Researcher: The target is the BPM/SPOP BACK domain-containing protein of Hydatigena taeniaeformis.

Target sequence: MERLKAMCEEELVEHLTVEAACDILSLADIHSAEQLKAHTLDFIMLHAQEVCETEGYERLVRHRPHLLNECFRTIACQQLPLRCPAPGACNSNASSNSNSSSSRKRPRHS

Starting minibinder: SERLRLYRELARELERMIRRAARRGDEERLREAREVLSMVEMIIFLLENGIIYSPSEELYREIAEFLRRAQQ

Predicted complex (target, then binder):
Amino acid sequence: MERLKAMCEEELVEHLTVEAACDILSLADIHSAEQLKAHTLDFIMLHAQEVCETEGYERLVRHRPHLLNECFRTIACQQLPLRCPAPGACNSNASSNSNSSSSRKRPRHS
Amino acid sequence: SERLRLYRELARELERMIRRAARRGDEERLREAREVLSMVEMIIFLLENGIIYSPSEELYREIAEFLRRAQQ
């Protein structure tokens, strides 16, 4: 059974294209195929500009808008602002050996 | 299409298996048959909408083998 499930999911992933992505996402959600759903979301995010122009996207918006919410939340989480690795921005201190006590920046003799 | 007909036949056989398993109270068979039917229904949807044309013959053979073993 596990092998057959893996084969089916691989088949669907092999046919994952910009045109088919939203339909495959909908099928994965309907059938509780979580690994396929996650993979399809990653694909959609990678190709988002193209995917949003497809007929499959229009069907997704019309019939399964909660999946659109999931796509948006996934994108938002992945677009967390990268910090500048500014040497003082994070108190992780680590940068200036501020593992020193109290205020943090002095090297300690210990 | 020819592949669509083949997969629809698999679905009908799986539905018969589900009904038989439900009448017999065979919960493991029922769970397995429903999972395979779900896979087949996804493939049928893709075929009906022209999203795919030729699913792997190996996948078809594995599903058919599952059905043969289940009838034994």

Modeller: Every structure and binding outcome here is predicted by computation rather than measured.

Researcher: What does E35N/M42Q do in the binder's second helix?

Modeller: It is predicted to impair binding, so the starting design remains the reference. Binder Met42 lies against target Leu12, Leu27 and His31, whereas glutamine keeps only His31, and binder Ser38 loses its hydrogen bond to that histidine. Position 35 hardly reaches the target either way. A polar amide probably suits the leucine patch poorly, though the changes aren't separated.

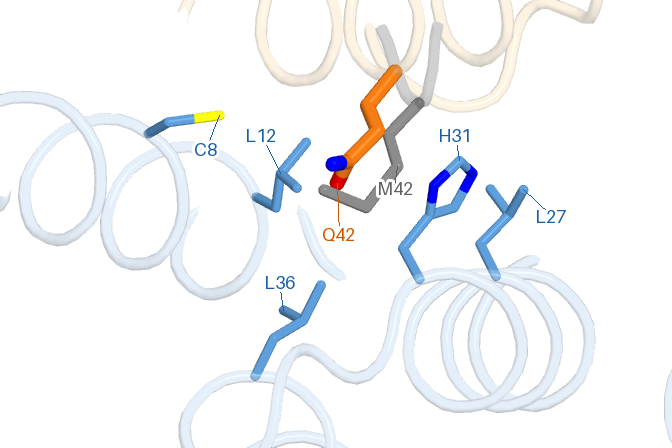
M42Q near target Leu12, Leu27 and His31, with the old side chain gray, the new one orange and target residues blue. These views use one predicted model apiece and draw its polar contacts as dashes; the text follows the consensus of the predictions, so the two can differ.

Researcher: And P55R/S56F, in the loop after that helix?

Modeller: Predicted binding is greatly diminished, and the candidate has no reliable placement. In the reference, binder Pro55 grazes target Glu11, and binder Ser56 makes a backbone hydrogen bond with it. Losing proline's rigidity while adding bulk may distort the loop.

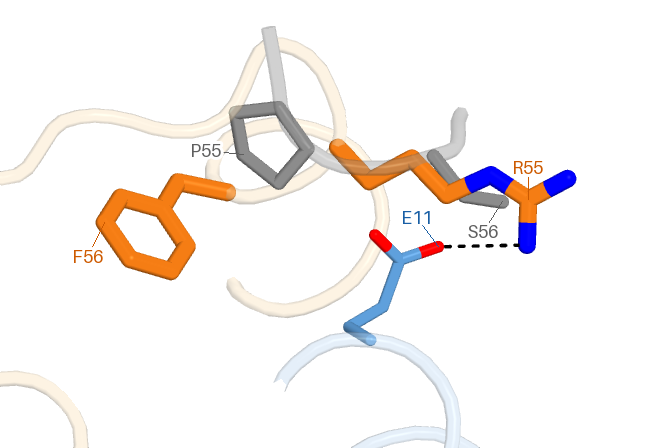
P55R/S56F beside target Glu11.

Researcher: What about E41P/F45L, in the second helix?

Modeller: That is predicted to impair binding severely, leaving the binder's position uncertain. Originally, binder Glu41 brushes target His31, and binder Phe45 rests on target Asp23 and Leu27. Proline can disrupt a helix and leucine offers less surface than phenylalanine, so either could contribute.

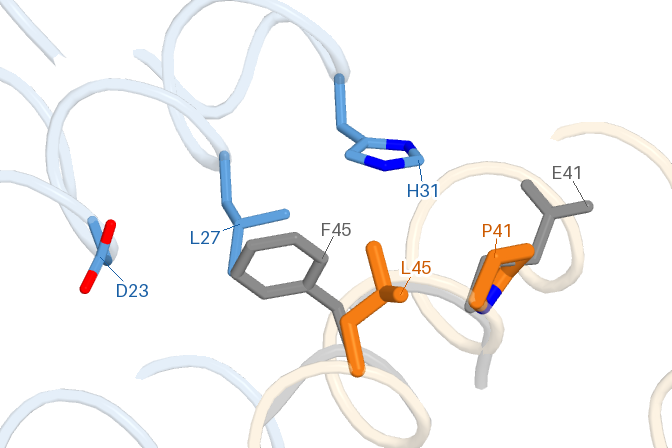
E41P/F45L laid onto the earlier design's pose, with target Asp23, Leu27 and His31.

Researcher: How does Y7W/I52M fare?

Modeller: It is predicted to improve binding and becomes the reference. In the binder's loop, Ile52 touches target His15, and methionine reaches Glu11 too. Position 7, in the first helix, has no consistent contact before or after. Binder Met42 gains target Ala33, while binder Val36 loses target Leu4. Methionine's reach may help, but so might an indirect effect of tryptophan.

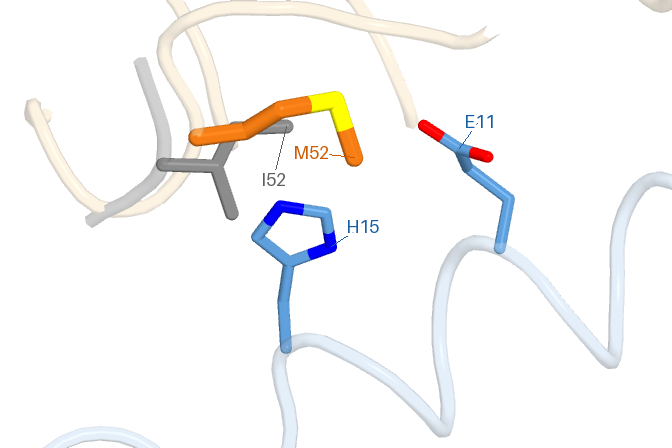
I52M with target Glu11 and His15.

Researcher: What happens with L46V/F66L?

Modeller: The pair is predicted to diminish binding sharply, and no trustworthy pose emerges. The reference sets Leu46, in its second helix, against target Leu12 and Leu27, and Phe66, in its third, against target Met1. Shrinking both plausibly removes needed hydrophobic packing.

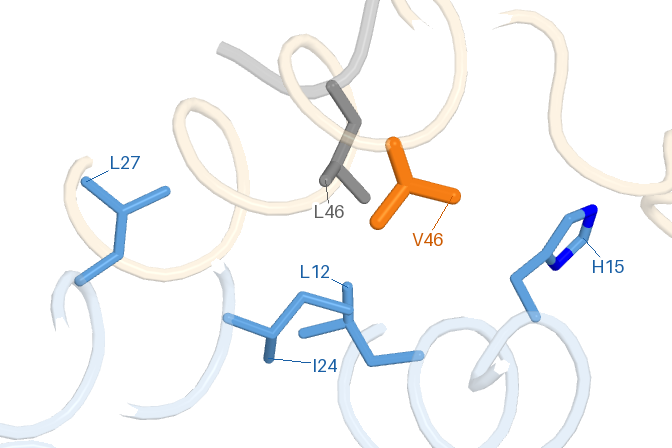
L46V among target Leu12, His15, Ile24 and Leu27.

Researcher: And L46M alone?

Modeller: This change is predicted to boost binding and is carried forward. Binder Met46 keeps target Leu12 and Leu27 and adds His15 and Ile24, while binder Phe45 picks up contact with target Asp23. The longer, flexible side chain seems to fill this largely hydrophobic site better.

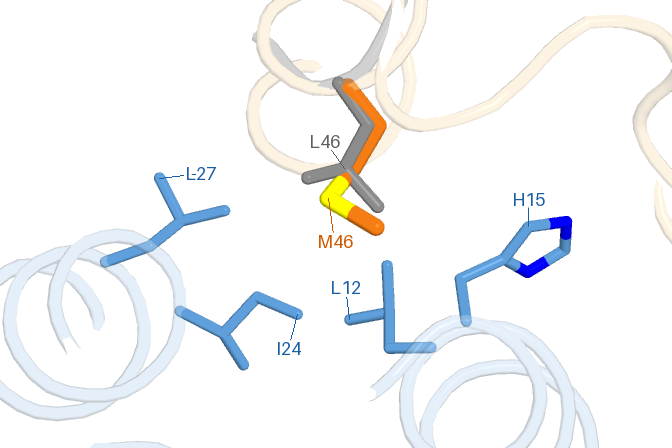
L46M among target Leu12, His15, Ile24 and Leu27.

Researcher: What comes of E35F/L59F?

Modeller: It is predicted to diminish binding. Binder position 35 trades target Met1 for Lys5, Glu9, Leu27, His31 and Ala33. In the binder's third helix, Phe59 meets target Met7, Cys8 and Glu11, as leucine does. However, the binder shifts, and its Glu41 and Met42 leave target His31. Accommodating the rings may cost more than their contacts return.

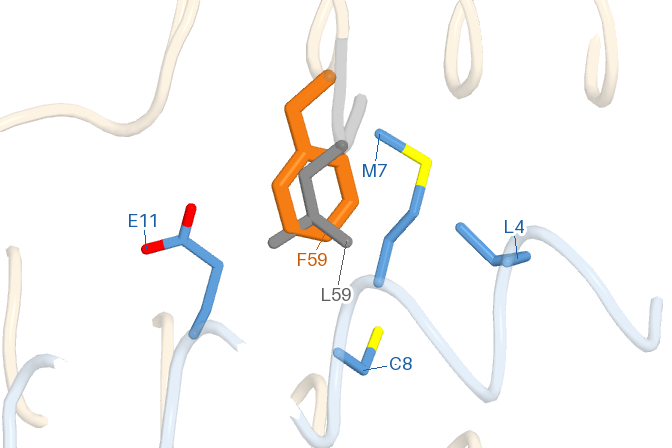
L59F near target Met7, Cys8 and Glu11, with the old binder laid onto the new pose.

Researcher: How about I51K/E62W?

Modeller: Binding is predicted to be strongly impaired. In the binder's loop, Lys51 gives up isoleucine's contact with target Ala20 and forms a salt bridge with Asp23, but sits near the target's positive Arg59. In the third helix, binder Trp62 touches target Arg3 and Met7 without glutamate's salt bridge to Arg3. Repulsion and that lost pairing could both matter.

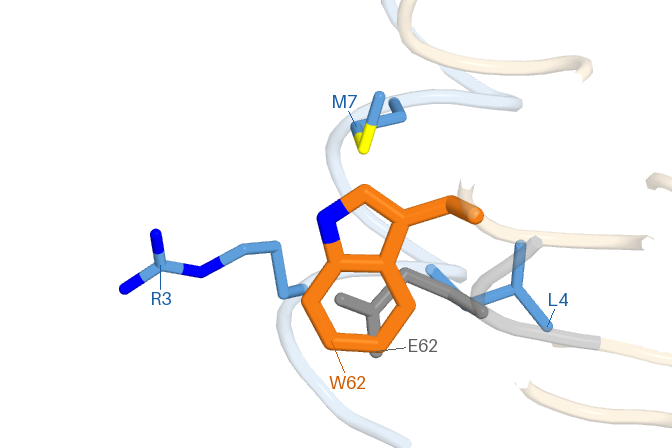
E62W beside target Arg3, Leu4 and Met7.

Researcher: What does E32W/L59I give?

Modeller: It is predicted to diminish binding greatly. In the second helix, binder Trp32 extends beyond target Met1 to Leu4 and Lys5. Binder Ile59 keeps target Met7 and Cys8 but loses Glu11, and binder Met39 leaves target Leu4. The bulky ring or isoleucine's branching near the backbone may upset the fit.

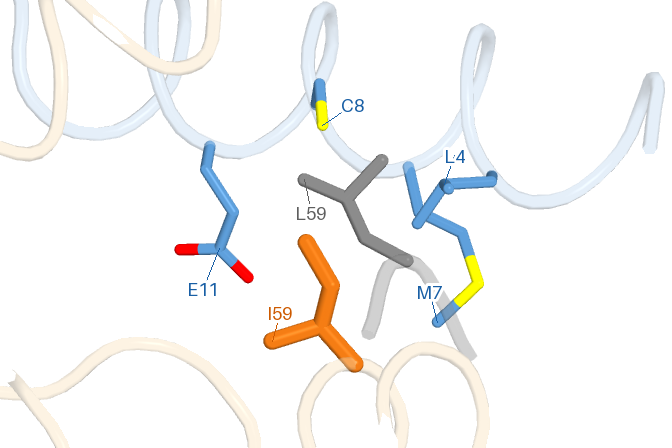
L59I with target Leu4, Met7, Cys8 and Glu11.

Researcher: And E32D/M39L, both in the second helix?

Modeller: Together they are predicted to impair binding. Binder Asp32 still touches target Met1, and binder Leu39 retains target Leu4, Lys5 and Cys8. Binder Ile43 gains target Cys8 as binder Ile63 loses target Leu4. These contacts don't clearly explain the result.

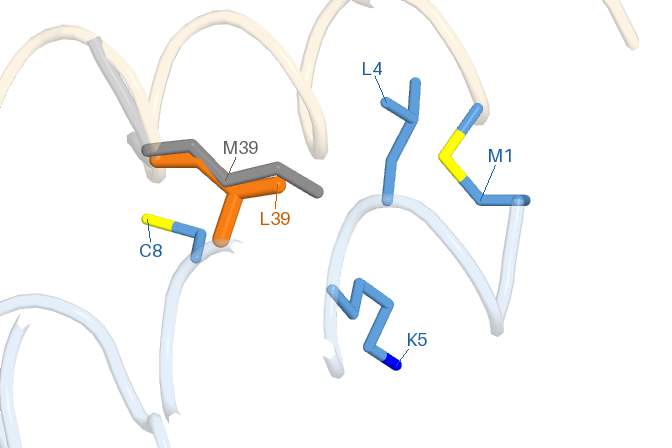
M39L near target Leu4, Lys5 and Cys8.

Researcher: What does F45L do by itself?

Modeller: It is predicted to impair binding severely. The binder's leucine touches target His31 instead of Asp23 and Leu27, and binder Glu41 loses that histidine. With the change isolated, a reasonable inference is that this surface needs phenylalanine's broad, flat ring.

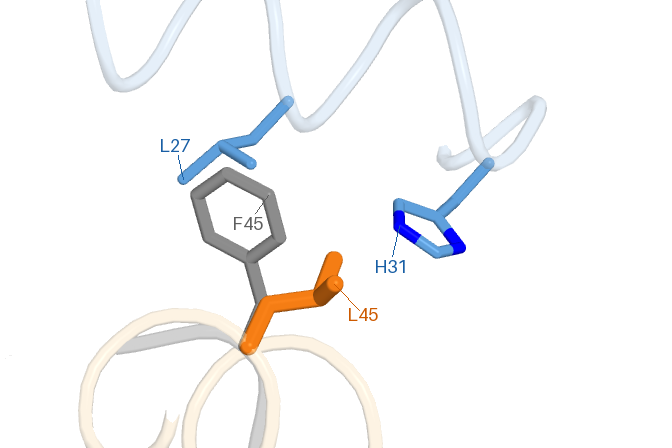
F45L near target Leu27 and His31, with the old binder laid onto the new pose.

Researcher: And in the combination E35Y/F45L?

Modeller: Predicted binding is again far diminished from the reference. Binder Tyr35 keeps target Met1, adding Lys5 and a hydrogen bond to Glu9. Binder Leu45 holds target Leu27 but not Asp23, and binder Met39 loses target Leu4 and Lys5. Tyrosine apparently cannot make up for the missing ring at 45.

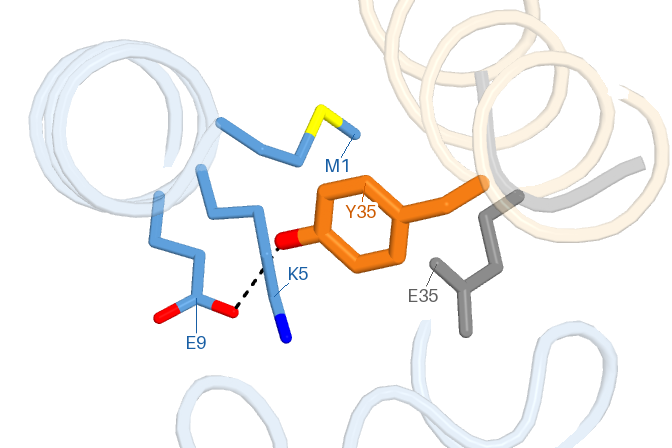
E35Y with target Met1, Lys5 and Glu9.

Researcher: Where does I43R/P55Y land?

Modeller: This candidate is predicted to impair binding heavily. Binder Ile43, in the second helix, only skims target Glu11 and Leu12, whereas arginine forms a salt bridge with Glu11. Position 55 stays peripheral. Meanwhile binder Glu58 loses its salt bridge to target Arg3, and binder Phe45 loses target Asp23, perhaps outweighing the gain.

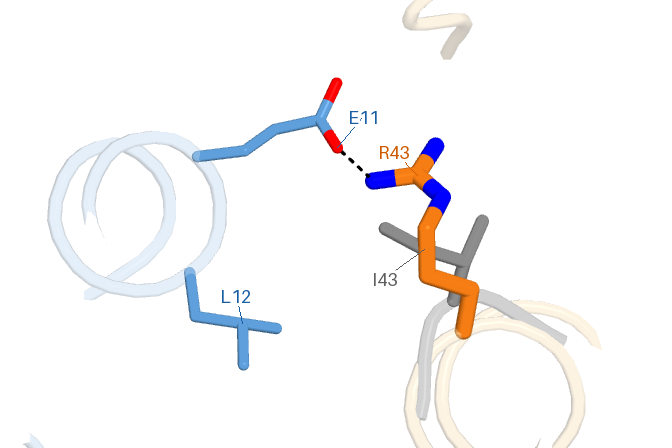
I43R beside target Glu11 and Leu12.

Researcher: What about M42L/L59V?

Modeller: It is predicted to diminish binding steeply. Binder Leu42 retains target Leu12, Leu27 and His31 but loses Ala33. Binder Val59 keeps target Glu11 while losing Met7 and Cys8, and the whole binder moves. Valine may be too short, although either change could drive the shift.

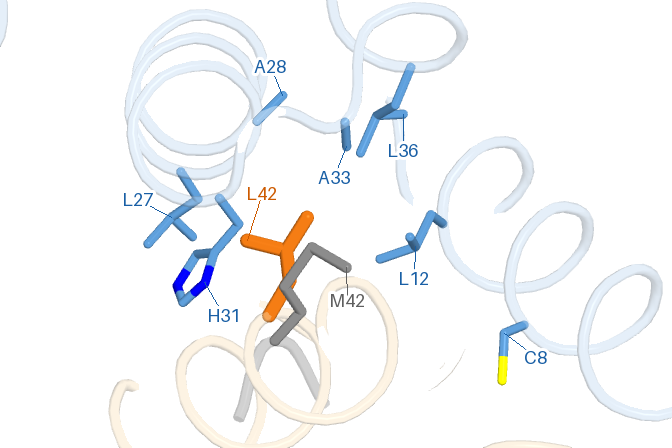
M42L among target Leu12, Leu27, His31 and Ala33.

Researcher: How does I51Y/Y53E do in the loop?

Modeller: It is predicted to boost binding, making this the new reference. Binder Tyr51 keeps isoleucine's contact with target Ala20 and also leans on Asp23, hydrogen bonding to it. Position 53 has no lasting contact either way, and binder Met46 loses target His15 and Leu27. Tyrosine may help by engaging Asp23 without lysine's positive charge, but its contribution isn't isolated.

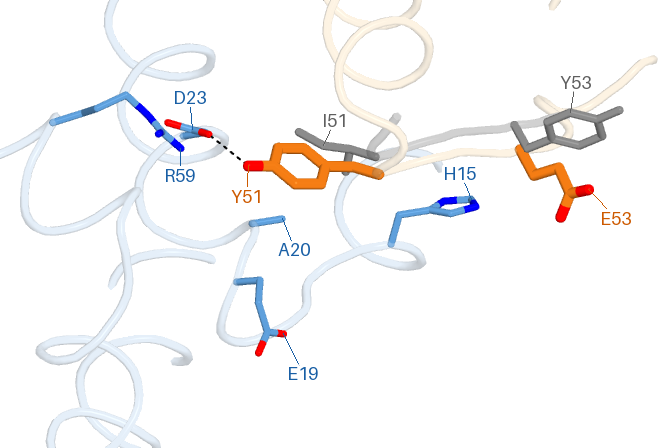
I51Y/Y53E with target Ala20, Asp23 and Arg59.

Researcher: And M39A/E58R?

Modeller: Predicted binding is essentially unchanged, so the reference stays. Binder Ala39 keeps target Cys8 but loses Leu4 and Lys5. In the third helix, binder Arg58 still touches target Met7, but faces Arg3 with a like charge instead of a salt bridge. Binder Met42 and Ile43 gain target Cys8, which may compensate.

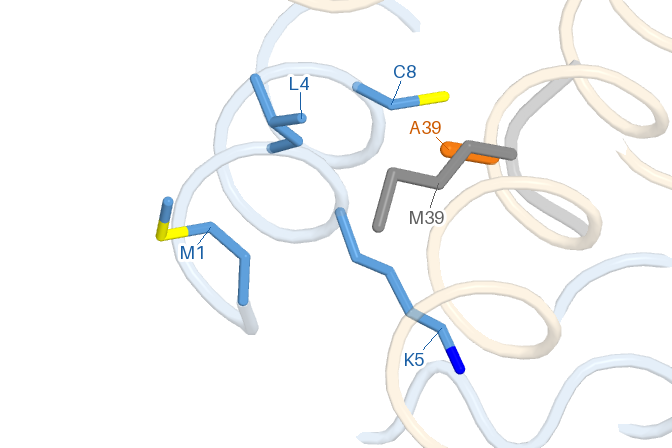
M39A near target Leu4, Lys5 and Cys8.

Researcher: Which design is best overall?

Modeller: The one carrying Y7W/L46M/I51Y/I52M/Y53E. These changes are predicted to improve binding greatly over the start, with a confidently modelled interface.

Final sequence: SERLRLWRELARELERMIRRAARRGDEERLREAREVLSMVEMIIFMLENGYMESPSEELYREIAEFLRRAQQ

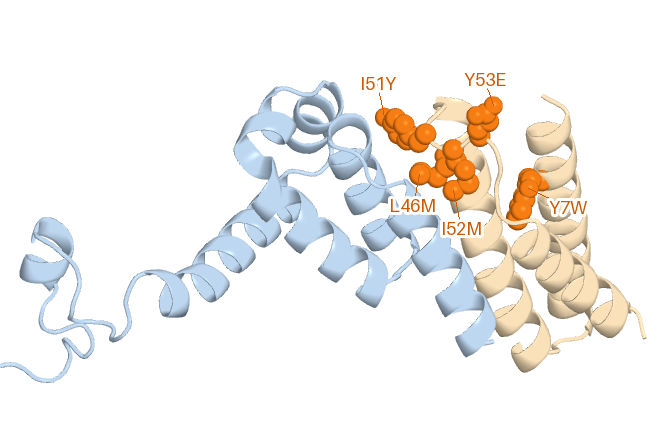
The final complex, with the target pale blue, the binder pale orange and side chains that differ from the start as orange spheres.

Researcher: What does this target want from a binder?

Modeller: The predictions favor a hydrophobic helix face over target Leu12, Ile24 and Leu27, built from binder Met42, Phe45 and Met46. Single changes support the ring at 45 and the flexible methionine at 46, each over leucine. Paired changes suggest keeping methionine at 42 and leucine at 59, the latter against target Met7, Cys8 and Glu11.

In the binder's loop, the favored design has Tyr51 hydrogen bonding to target Asp23, Met52 spanning target Glu11 and His15, and Ser56 keeping its backbone hydrogen bond. Acidic binder residues at 58 and 62 complement target Arg3, though 58 appears more negotiable.

The predictions disfavor candidates that shrink the central hydrophobic residues, put proline in the second helix or place aromatic rings at 32 or 35, although most of that evidence comes from pairs. They also favor preserving the existing fit over adding a salt bridge at its expense.